Researcher: What is the starting design, and how does it sit on its target, an SMI1/KNR4 family protein from Flavobacteriaceae?

Target sequence: MTPIEFQKLWMNNSSENWVEFPIDQIEKSNLNEKTKEFLKIGFPEDAAPFLGFGLISYDGEFNTIQNYYDDYELDDKTNNYWIFGSDNNGNPICIDSSDNDKLIILDHEQEFEFMETMNKNIAELASSILLYRNFVEKTNKEFGEDGLFESQFTEKHLTELENEFKKLNPNYYIESSFWDNEIENLRAEIE

Starting minibinder, 64 residues: PSPEELREALDEVREEMRQIFMEMLRRLREAGDLSEGVYYRLYAIWMKFNKVYREMRRIIDALE

Structure prediction before any mutation:
């Protein structure tokens, strides 16, 4: 998935805000060229299942965890964790420049300790949020505008979603445990 | 109260909470304030409530 292909596919529904990152700070970062290409084009502000992307600092800076939280005594490895977004609990979503720009979630309540792997790279994350949005749209189209809230999706819908994640990454159970956990949370709703 | 009575009370609370969430969605939709971001945020909160409900249900079931 290229950044321009992703933007086109995402913006096709046109209801989403799009956020951009400061180009000069991206260029100064130690991120991979493919990651930089995505950041220069931008990313959605909000995505299902409750992800927010963009700069979390009010100073408009693209920071690592260590640089942004400089009044904490954090492990030096956190200087490789580029803040990219957050989940709905305030846990940062970061790009780990020391591990091939893998997307990770950190526990803000436990001194930004590693919590979970989201995706192996930003292109896979882009594809993953498209897959999840398509699941939501299919559910609400099939069962009405409240279909998702009323858990009207079925095991068939979840198996199809699971299969789409497996096509994207055959090892997603390990390399994208966030998405595996999200599908299991959905499955608990219909048990 | 018996475990059965506790289970029934908890199920009533869940149903009332579901009605509140559905009414919030309806009102936000009518007002034109139900963006996709707000929708997904409300869904996340609803899922957290259901997780709490399931944990409480398991505790009640263990009282047998």
């Amino acid at each position: 998935m290229t950044p321009i292909e992703f933007q086109k596919l995402w913006m096709n529904n046109s209801s989403e805000n799009w956020v951009e990152f400061p180009i000069d700070q991206i260029e100064k970062s130690n991120l991979n060229e493919k990651t930089k290409e995505f950041l220069k084009i931008g990313f959605p502000e909000d995505a299902a299942p409750f992800l927010g992307f963009g700069l979390i600092s009010y100073d408009g800076e693209f920071n690592t965890i260590q640089n942004y939280y400089d009044d904490y005594e954090l492990d030096d490895k956190t200087n490789n964790y580029w803040i990219f977004g957050s989940d709905n609990n305030g846990n940062p979503i970061c790009i780990d420049s020391s591990d091939n720009d893998k997307l990770i979630i950190l526990d803000h309540e436990q001194e930004f300790e590693f919590m979970e792997t989201m995706n192996k790279n930003i292109a896979e994350l882009a594809s993953s949020i498209l897959l999840y949005r398509n699941f939501v749209e299919k559910t609400n189209k099939e069962f009405g505008e409240d279909g998702l809230f009323e858990s009207q999706f079925t095991e068939k819908h979840l198996t199809e979603l699971e299969n789409e994640f497996k096509k994207l990454n055959p090892n997603y159970y390990i390399e994208s445990s966030f998405w595996d956990n999200e599908i299991e949370n959905l499955r608990a709703e219909i048990e | 109260p018996s475990p059965e009575e506790l289970r029934e009370a908890l199920d009533e609370v869940r149903e009332e909470m579901r009605q509140i969430f559905m009414e919030m969605l309806r009102r936000l939709r009518e007002a034109g304030d139900l963006s996709e971001g707000v929708y997904y945020r409300l869904y996340a909160i609803w899922m957290k409530f259901n997780k709490v409900y399931r944990e409480m249900r398991r505790i009640i079931d263990a009282l047998e």

Modeller: Every structure and binding effect discussed here is a computational prediction, not a measurement. The binder uses two helices, with the second making most of the contacts. Its Leu25, Tyr39, Leu42, Tyr43 and Trp46 gather around target Phe149. On either side, binder Arg29 forms salt bridges with target Glu145 and Asp146, and binder Arg54 with target Glu189.

Researcher: How does Arg29 to Pro in the binder change affinity for the target?

Modeller: It probably lowers it sharply. Arg29, in helix 1, pairs with target Glu145 and Asp146, and the variant has no reliable pose. Proline both removes the charge and disrupts helical hydrogen bonding, so either could be responsible. The start remains the reference, the best design so far, on which each round builds.

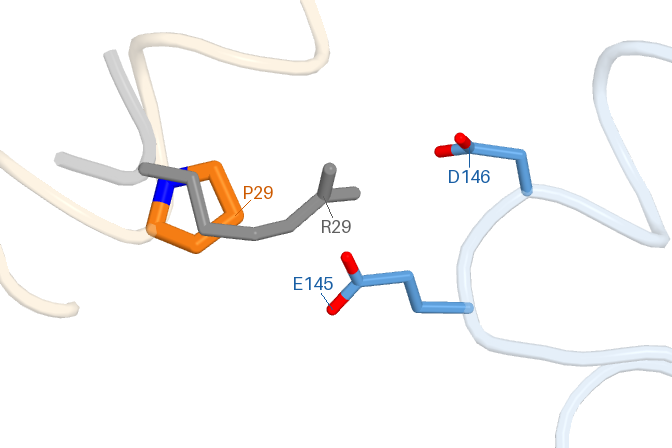
Arg29 to Pro, overlaid on the earlier pose near target Glu145 and Asp146, with the old side chain gray, the new orange and target residues blue. These views use one predicted model apiece and draw its polar contacts as dashes; a bond that most other predictions lack is treated as absent in the text.

Researcher: If you tried Ala44 to Gly, what would you anticipate for binding?

Modeller: A predicted improvement, and this becomes the reference. Ala44, in helix 2, rests against target Phe50, whereas glycine only grazes Phe50 and Asn88. Binder Glu36 also leaves the like-charged target Glu16 and hydrogen-bonds to target Asn17. Glycine usually costs helix stability, but removing the methyl group may let this helix settle more comfortably.

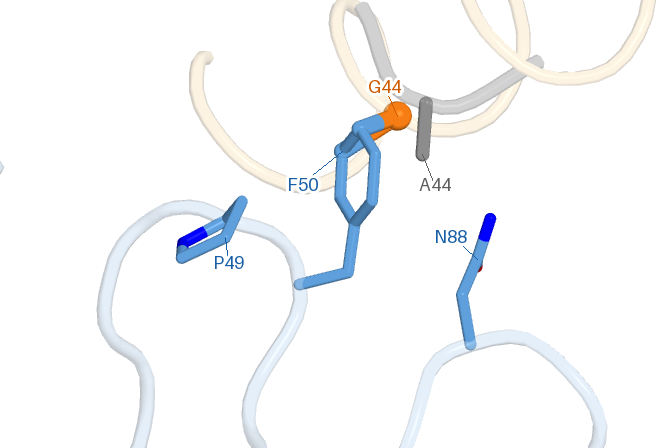
Ala44 to Gly beside target Pro49, Phe50 and Asn88.

Researcher: Predict the consequence of Lys48 to Gln for target engagement.

Modeller: Probably no real change, so the reference stays. At this helix 2 position, glutamine keeps lysine's packing against target Asn88 and its hydrogen bond to Asn89. The bond to the Asn88 backbone goes, as does binder Arg18's salt bridge with target Glu150, apparently at little cost.

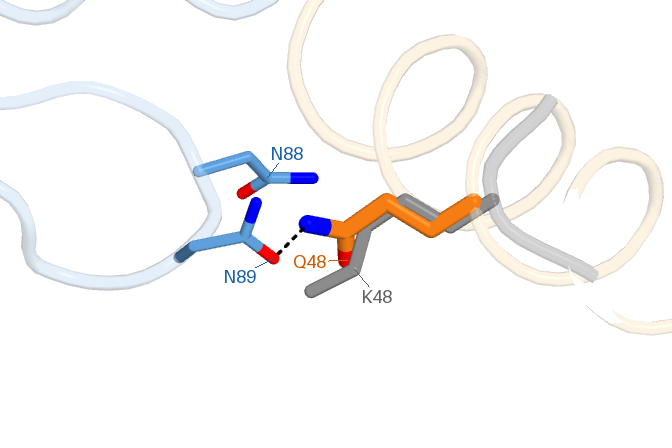
Lys48 to Gln beside target Asn88 and Asn89.

Researcher: Does binding survive Tyr40 to Ile intact?

Modeller: No, it is predicted to weaken. The helix 2 tyrosine lies across target Asp46, Ala47 and Ala48, while isoleucine reaches only Ala48. Binder Arg18 loses its salt bridge and Glu36 its hydrogen bond, too. A broad ring seems to cover this loop better than a short, branched chain.

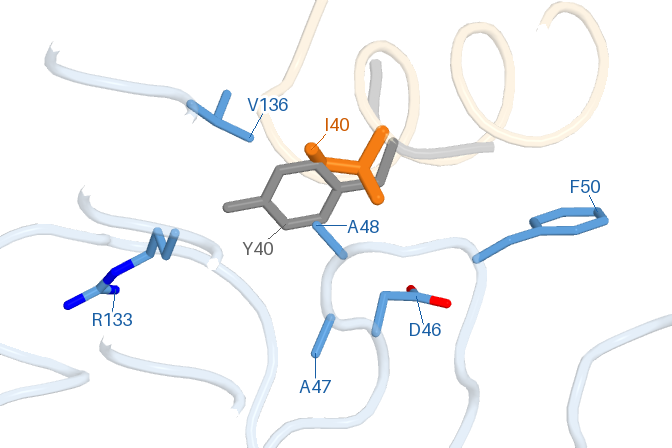
Tyr40 to Ile near target Asp46, Ala47 and Ala48.

Researcher: What does Tyr43 to Glu do to affinity?

Modeller: It probably reduces it greatly. Tyr43, midway along helix 2, nestles among target Phe50, Leu148 and Phe149. The variant cannot be placed with confidence, plausibly because burying a carboxylate among hydrophobic side chains is costly.

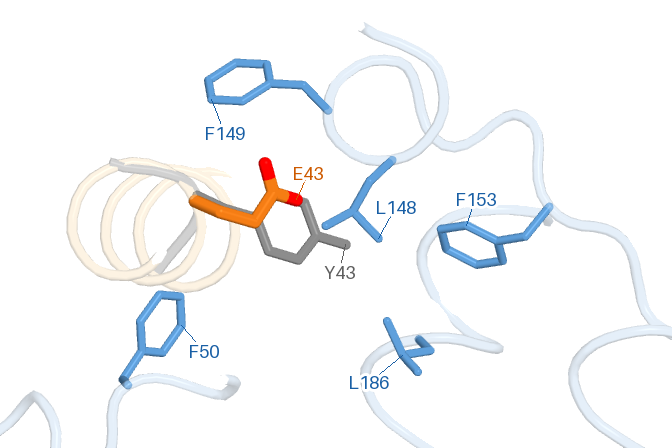
Tyr43 to Glu, overlaid on the earlier pose near target Phe50, Leu148 and Phe149.

Researcher: What outcome would you anticipate from Gly44 to Met?

Modeller: A steep decline in predicted binding. Glycine just brushes target Phe50 and Asn88, and methionine leaves no dependable pose. Since glycine also outperforms alanine, the likely explanation is that there is very little room here.

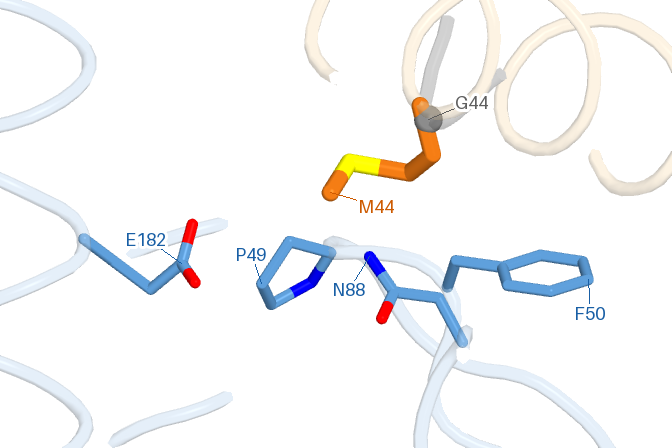
Gly44 to Met near target Pro49, Phe50, Asn88 and Glu182.

Researcher: What is the consequence of Tyr40 to Glu for engagement?

Modeller: Probably much weaker engagement. The ring covering target Asp46, Ala47 and Ala48 is gone, and no clear binding arrangement emerges. Glutamate fares worse than isoleucine here, perhaps because it adds repulsion from Asp46 to the lost packing.

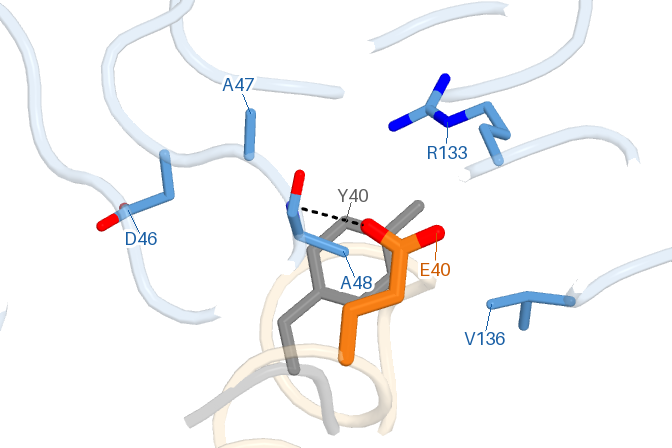
Tyr40 to Glu near target Asp46, Ala47, Ala48 and Arg133.

Researcher: Does binding survive Arg14 to Lys, Tyr43 to Ile and Asn50 to His together?

Modeller: No, it is expected to weaken severely, with no trustworthy pose. In the reference, Arg14 in helix 1 skims target Glu189, Asn50 in helix 2 hydrogen-bonds to it, and Tyr43 meets target Phe50, Leu148 and Phe149. Losing the ring may matter, but this round cannot apportion the blame.

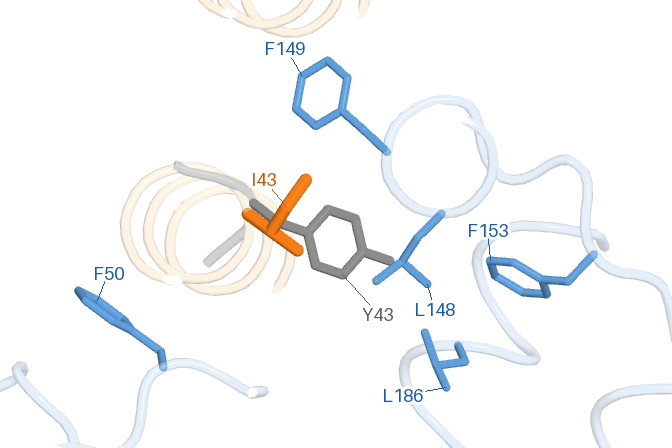
Tyr43 to Ile near target Phe50, Leu148 and Phe149.

Researcher: How does Asn50 to Phe change affinity?

Modeller: It probably lowers it a great deal. Phenylalanine lies against target Ala188 and Glu189 but cannot keep asparagine's hydrogen bond to Glu189. Binder Glu36 and Trp46 also lose hydrogen bonds, while Arg18 trades its salt bridge for bonds to target Ser151 and the Phe149 backbone. Extra packing seems a poor replacement for a polar partner beside this carboxylate.

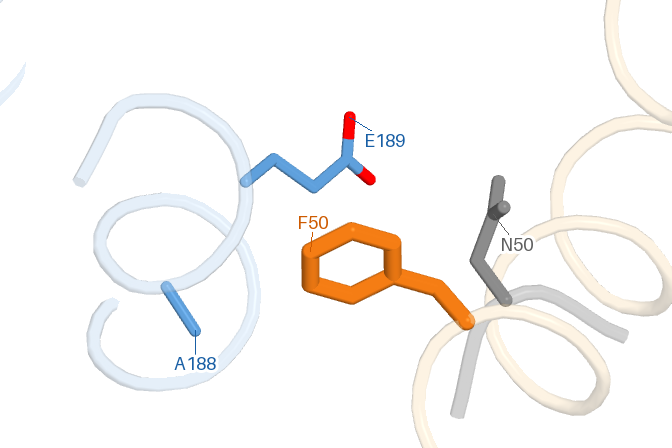
Asn50 to Phe beside target Ala188 and Glu189.

Researcher: If you tried Gly37 to Lys, what would you expect?

Modeller: A decline in modelled binding. Gly37, early in helix 2, scarcely reaches target Asp46. Lysine presses against it but forms no salt bridge. Binder Tyr40 loses target Ala47, and binder Glu36 gives up target Asn17 and again lies near the target's like-charged Glu16. The added bulk may nudge the helix out of position.

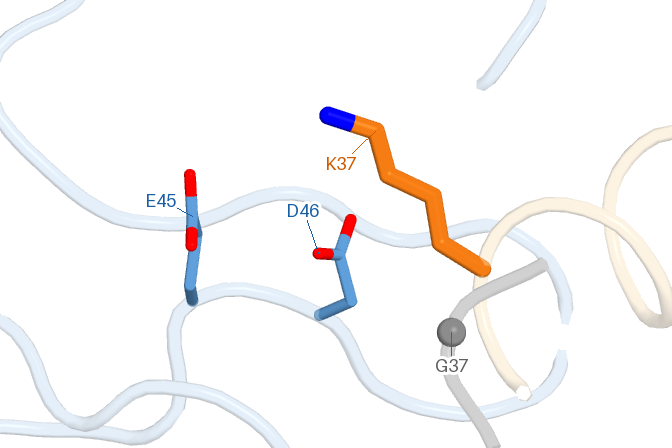
Gly37 to Lys beside target Glu45 and Asp46.

Researcher: Predict how Arg54 to Glu affects engagement.

Modeller: It probably becomes far weaker. Arg54, further along helix 2, touches target Ala188 and forms a salt bridge with Glu189. The variant finds no convincing pose, consistent with charge reversal turning attraction into repulsion.

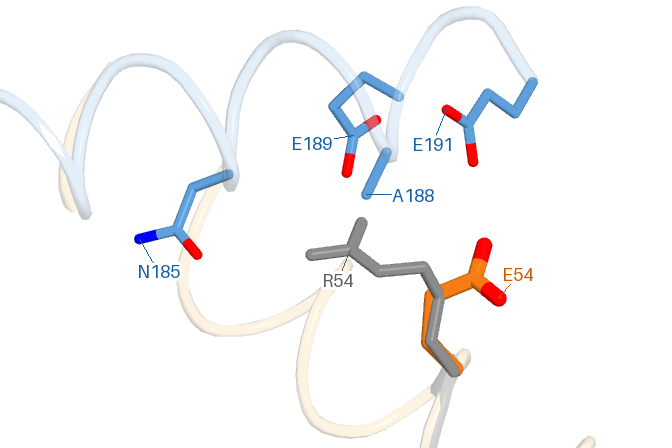
Arg54 to Glu near target Asn185, Ala188, Glu189 and Glu191.

Researcher: Does binding come through Met22 to Leu intact?

Modeller: Yes, and it is predicted to improve, so Leu22 joins Gly44 in the reference. Both methionine and leucine reach from helix 1 to target Asp146 and Glu150. Binder Arg18 switches from its salt bridge to hydrogen bonds with target Ser151 and the Phe149 backbone. Binder Trp46 loses its bond to that backbone, and Met47 its contact with target Asn185. The same Arg18 switch accompanies Asn50 to Phe, so the contacts do not clearly explain the gain.

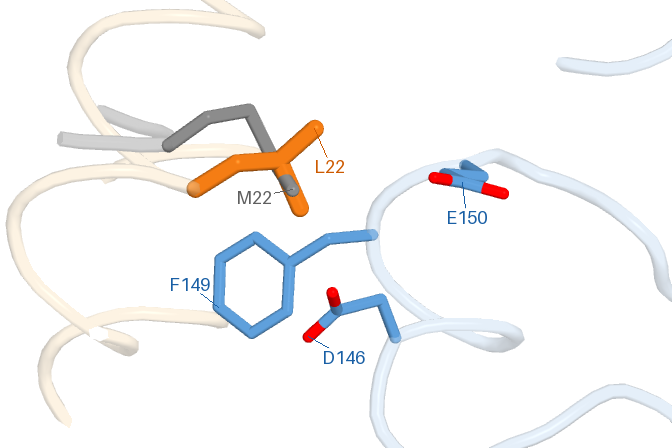
Met22 to Leu beside target Asp146, Phe149 and Glu150.

Researcher: How do Arg29 to Gly, Met47 to Phe and Arg54 to Glu together change affinity?

Modeller: They probably lower it drastically, leaving the pose uncertain. In the reference, Arg29 pairs with target Glu145 and Asp146, Met47 in helix 2 touches target Leu186, and Arg54 meets target Ala188. Arg54 to Glu is already damaging alone in the earlier reference, and the other two substitutions cannot be judged separately.

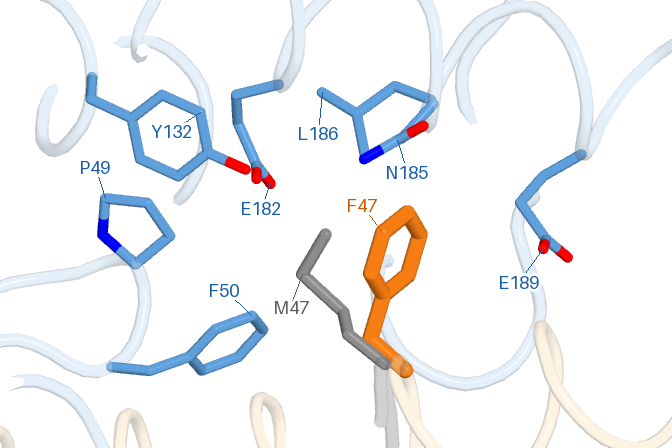
Met47 to Phe near target Asn185, Leu186 and Glu189.

Researcher: What would you anticipate from Lys51 to Ile?

Modeller: Essentially no change in predicted binding, and the reference keeps lysine. Lys51, in helix 2, has no lasting target contact, while isoleucine leans against target Asn185. A hydrophobic contact with a polar residue may simply be worth little.

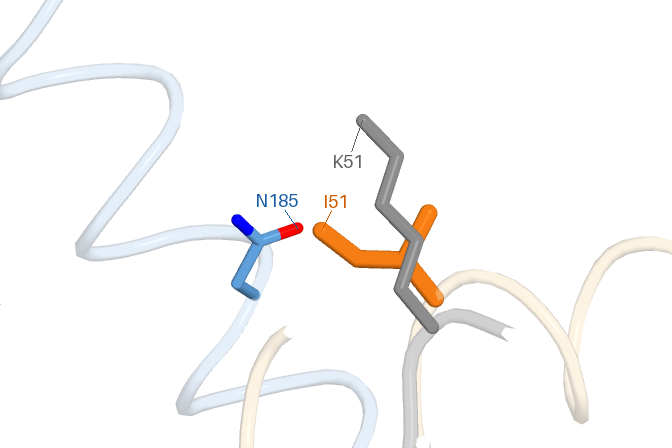
Lys51 to Ile beside target Asn185.

Researcher: Predict the consequence of Arg14 to His for engagement.

Modeller: Probably much weaker engagement. In this reference, Arg14 hydrogen-bonds to the backbone of target Glu189, whereas the shorter histidine forms no persistent contact. Binder Arg18 also loses its bonds to target Phe149 and Ser151. Binder Trp46, Met47 and Asn50 regain contacts without making up the loss, suggesting that arginine's reach helps hold helix 1 in place.

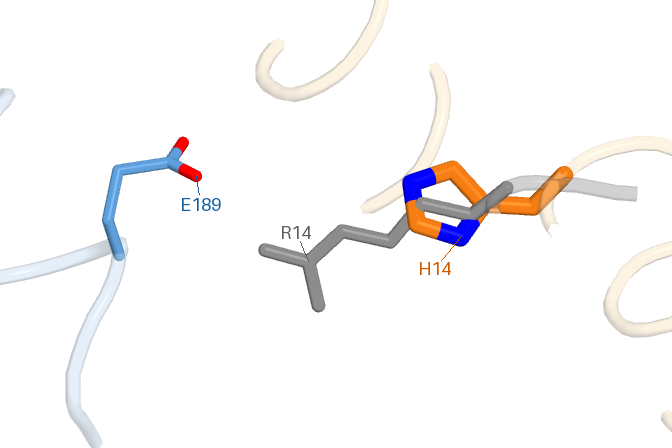
Arg14 to His near target Glu189.

Researcher: Does binding survive Lys48 to Gln with Leu22 now present?

Modeller: Yes, it is predicted to stay about the same, and the reference is unchanged. Lysine hydrogen-bonds to target Asn89 and the Asn88 backbone. Glutamine bonds to both residues and rests against Asn88, so a positive charge seems unnecessary here.

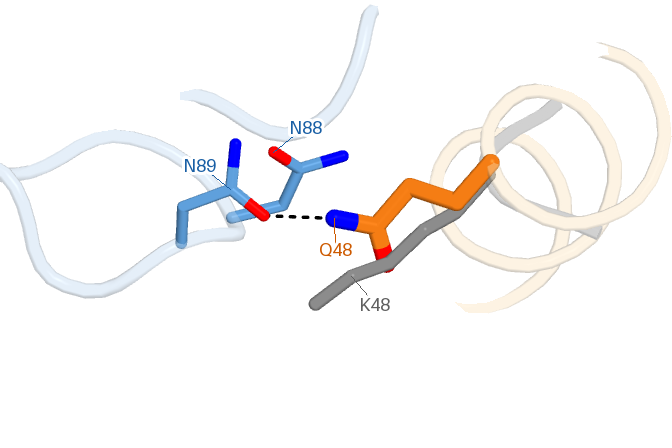
Lys48 to Gln next to target Asn88 and Asn89.

Researcher: How does Tyr39 to Leu change affinity?

Modeller: It probably lowers it steeply. Tyr39, in helix 2, lays its ring against target Leu148 and Phe149 and hydrogen-bonds to target Asn140. With leucine, the binder's placement becomes uncertain. Leucine is still hydrophobic but lacks both the flat ring and the hydroxyl, and either loss could matter.

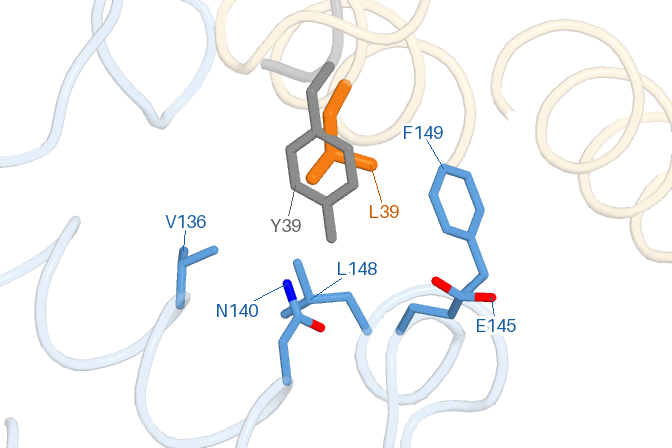
Tyr39 to Leu near target Asn140, Leu148 and Phe149.

Researcher: If you tried Tyr43 to Trp, Ile45 to Ala and Lys48 to Gln together, what would you anticipate?

Modeller: An improvement in predicted binding, and all three helix 2 substitutions enter the reference. Trp43 keeps tyrosine's contacts with target Leu148, Phe149 and Leu186, adding packing with target Pro49 and a hydrogen bond to target Tyr132. Binder Ala45 only brushes target Phe50, where isoleucine packs. Binder Gln48 bonds to target Asn88 but not Asn89. Binder Met47 regains target Asn185, and binder Asn50 its bond to target Glu189. The larger ring is a plausible contributor, and Gln48 alone is neutral, but nothing separates Trp43 from Ala45.

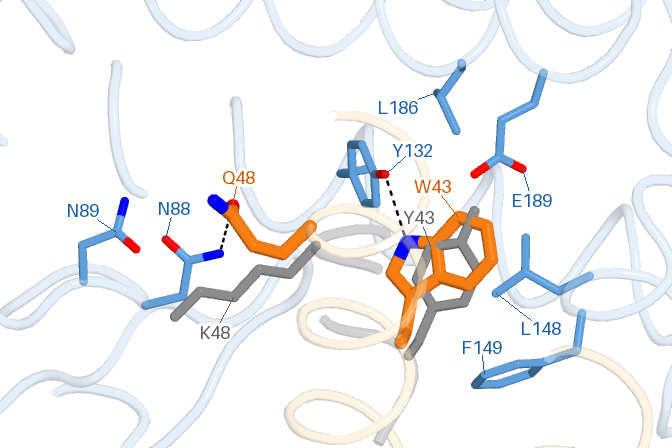
Tyr43 to Trp and Lys48 to Gln near target Asn88, Asn89, Tyr132, Leu148, Phe149 and Leu186.

Researcher: Which design is best overall?

Modeller: That last reference, which is predicted to bind far better than the start. It carries Met22 to Leu, Tyr43 to Trp, Ala44 to Gly, Ile45 to Ala and Lys48 to Gln, and its interface is modelled with confidence.

Final sequence: PSPEELREALDEVREEMRQIFLEMLRRLREAGDLSEGVYYRLWGAWMQFNKVYREMRRIIDALE

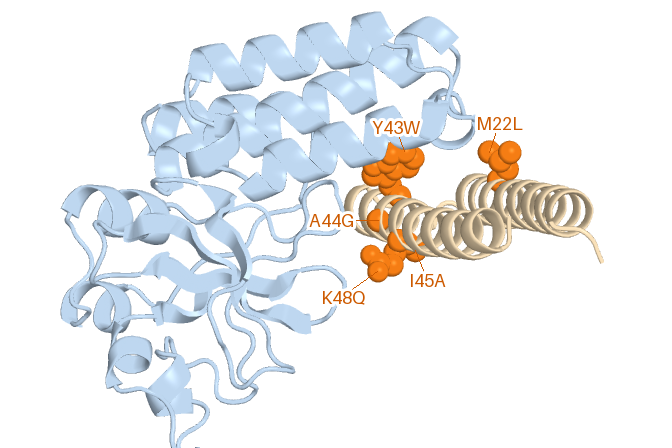
The whole final complex, with the target pale blue, the binder pale orange and the side chains that differ from the start shown as orange spheres.

Researcher: What does this target want from a binder?

Modeller: The predictions favor an aromatic face on helix 2. Binder Tyr39 and Trp43 both cover target Leu148 and Phe149 while making a hydrogen bond, and binder Tyr40 spreads over the target loop from Asp46 to Ala48. Binder Phe21, Leu25 and Trp46 complete the cluster around target Phe149, though no round tests them. Beside the rings, glycine is favored at binder positions 37 and 44, apparently because it lets the helix sit close. Leucine is preferred to methionine at 22.

Around that core, they favor arginine at binder positions 14, 29 and 54, near the target's acidic residues, and asparagine at 50 as a polar partner for target Glu189. Binder position 48 accepts lysine or glutamine, and 51 lysine or isoleucine. They argue against swapping the rings at 39, 40 and 43 for aliphatic or acidic side chains, adding bulk at 37 or 44, putting proline at 29, and facing target Glu189 with an acid or a purely hydrophobic ring.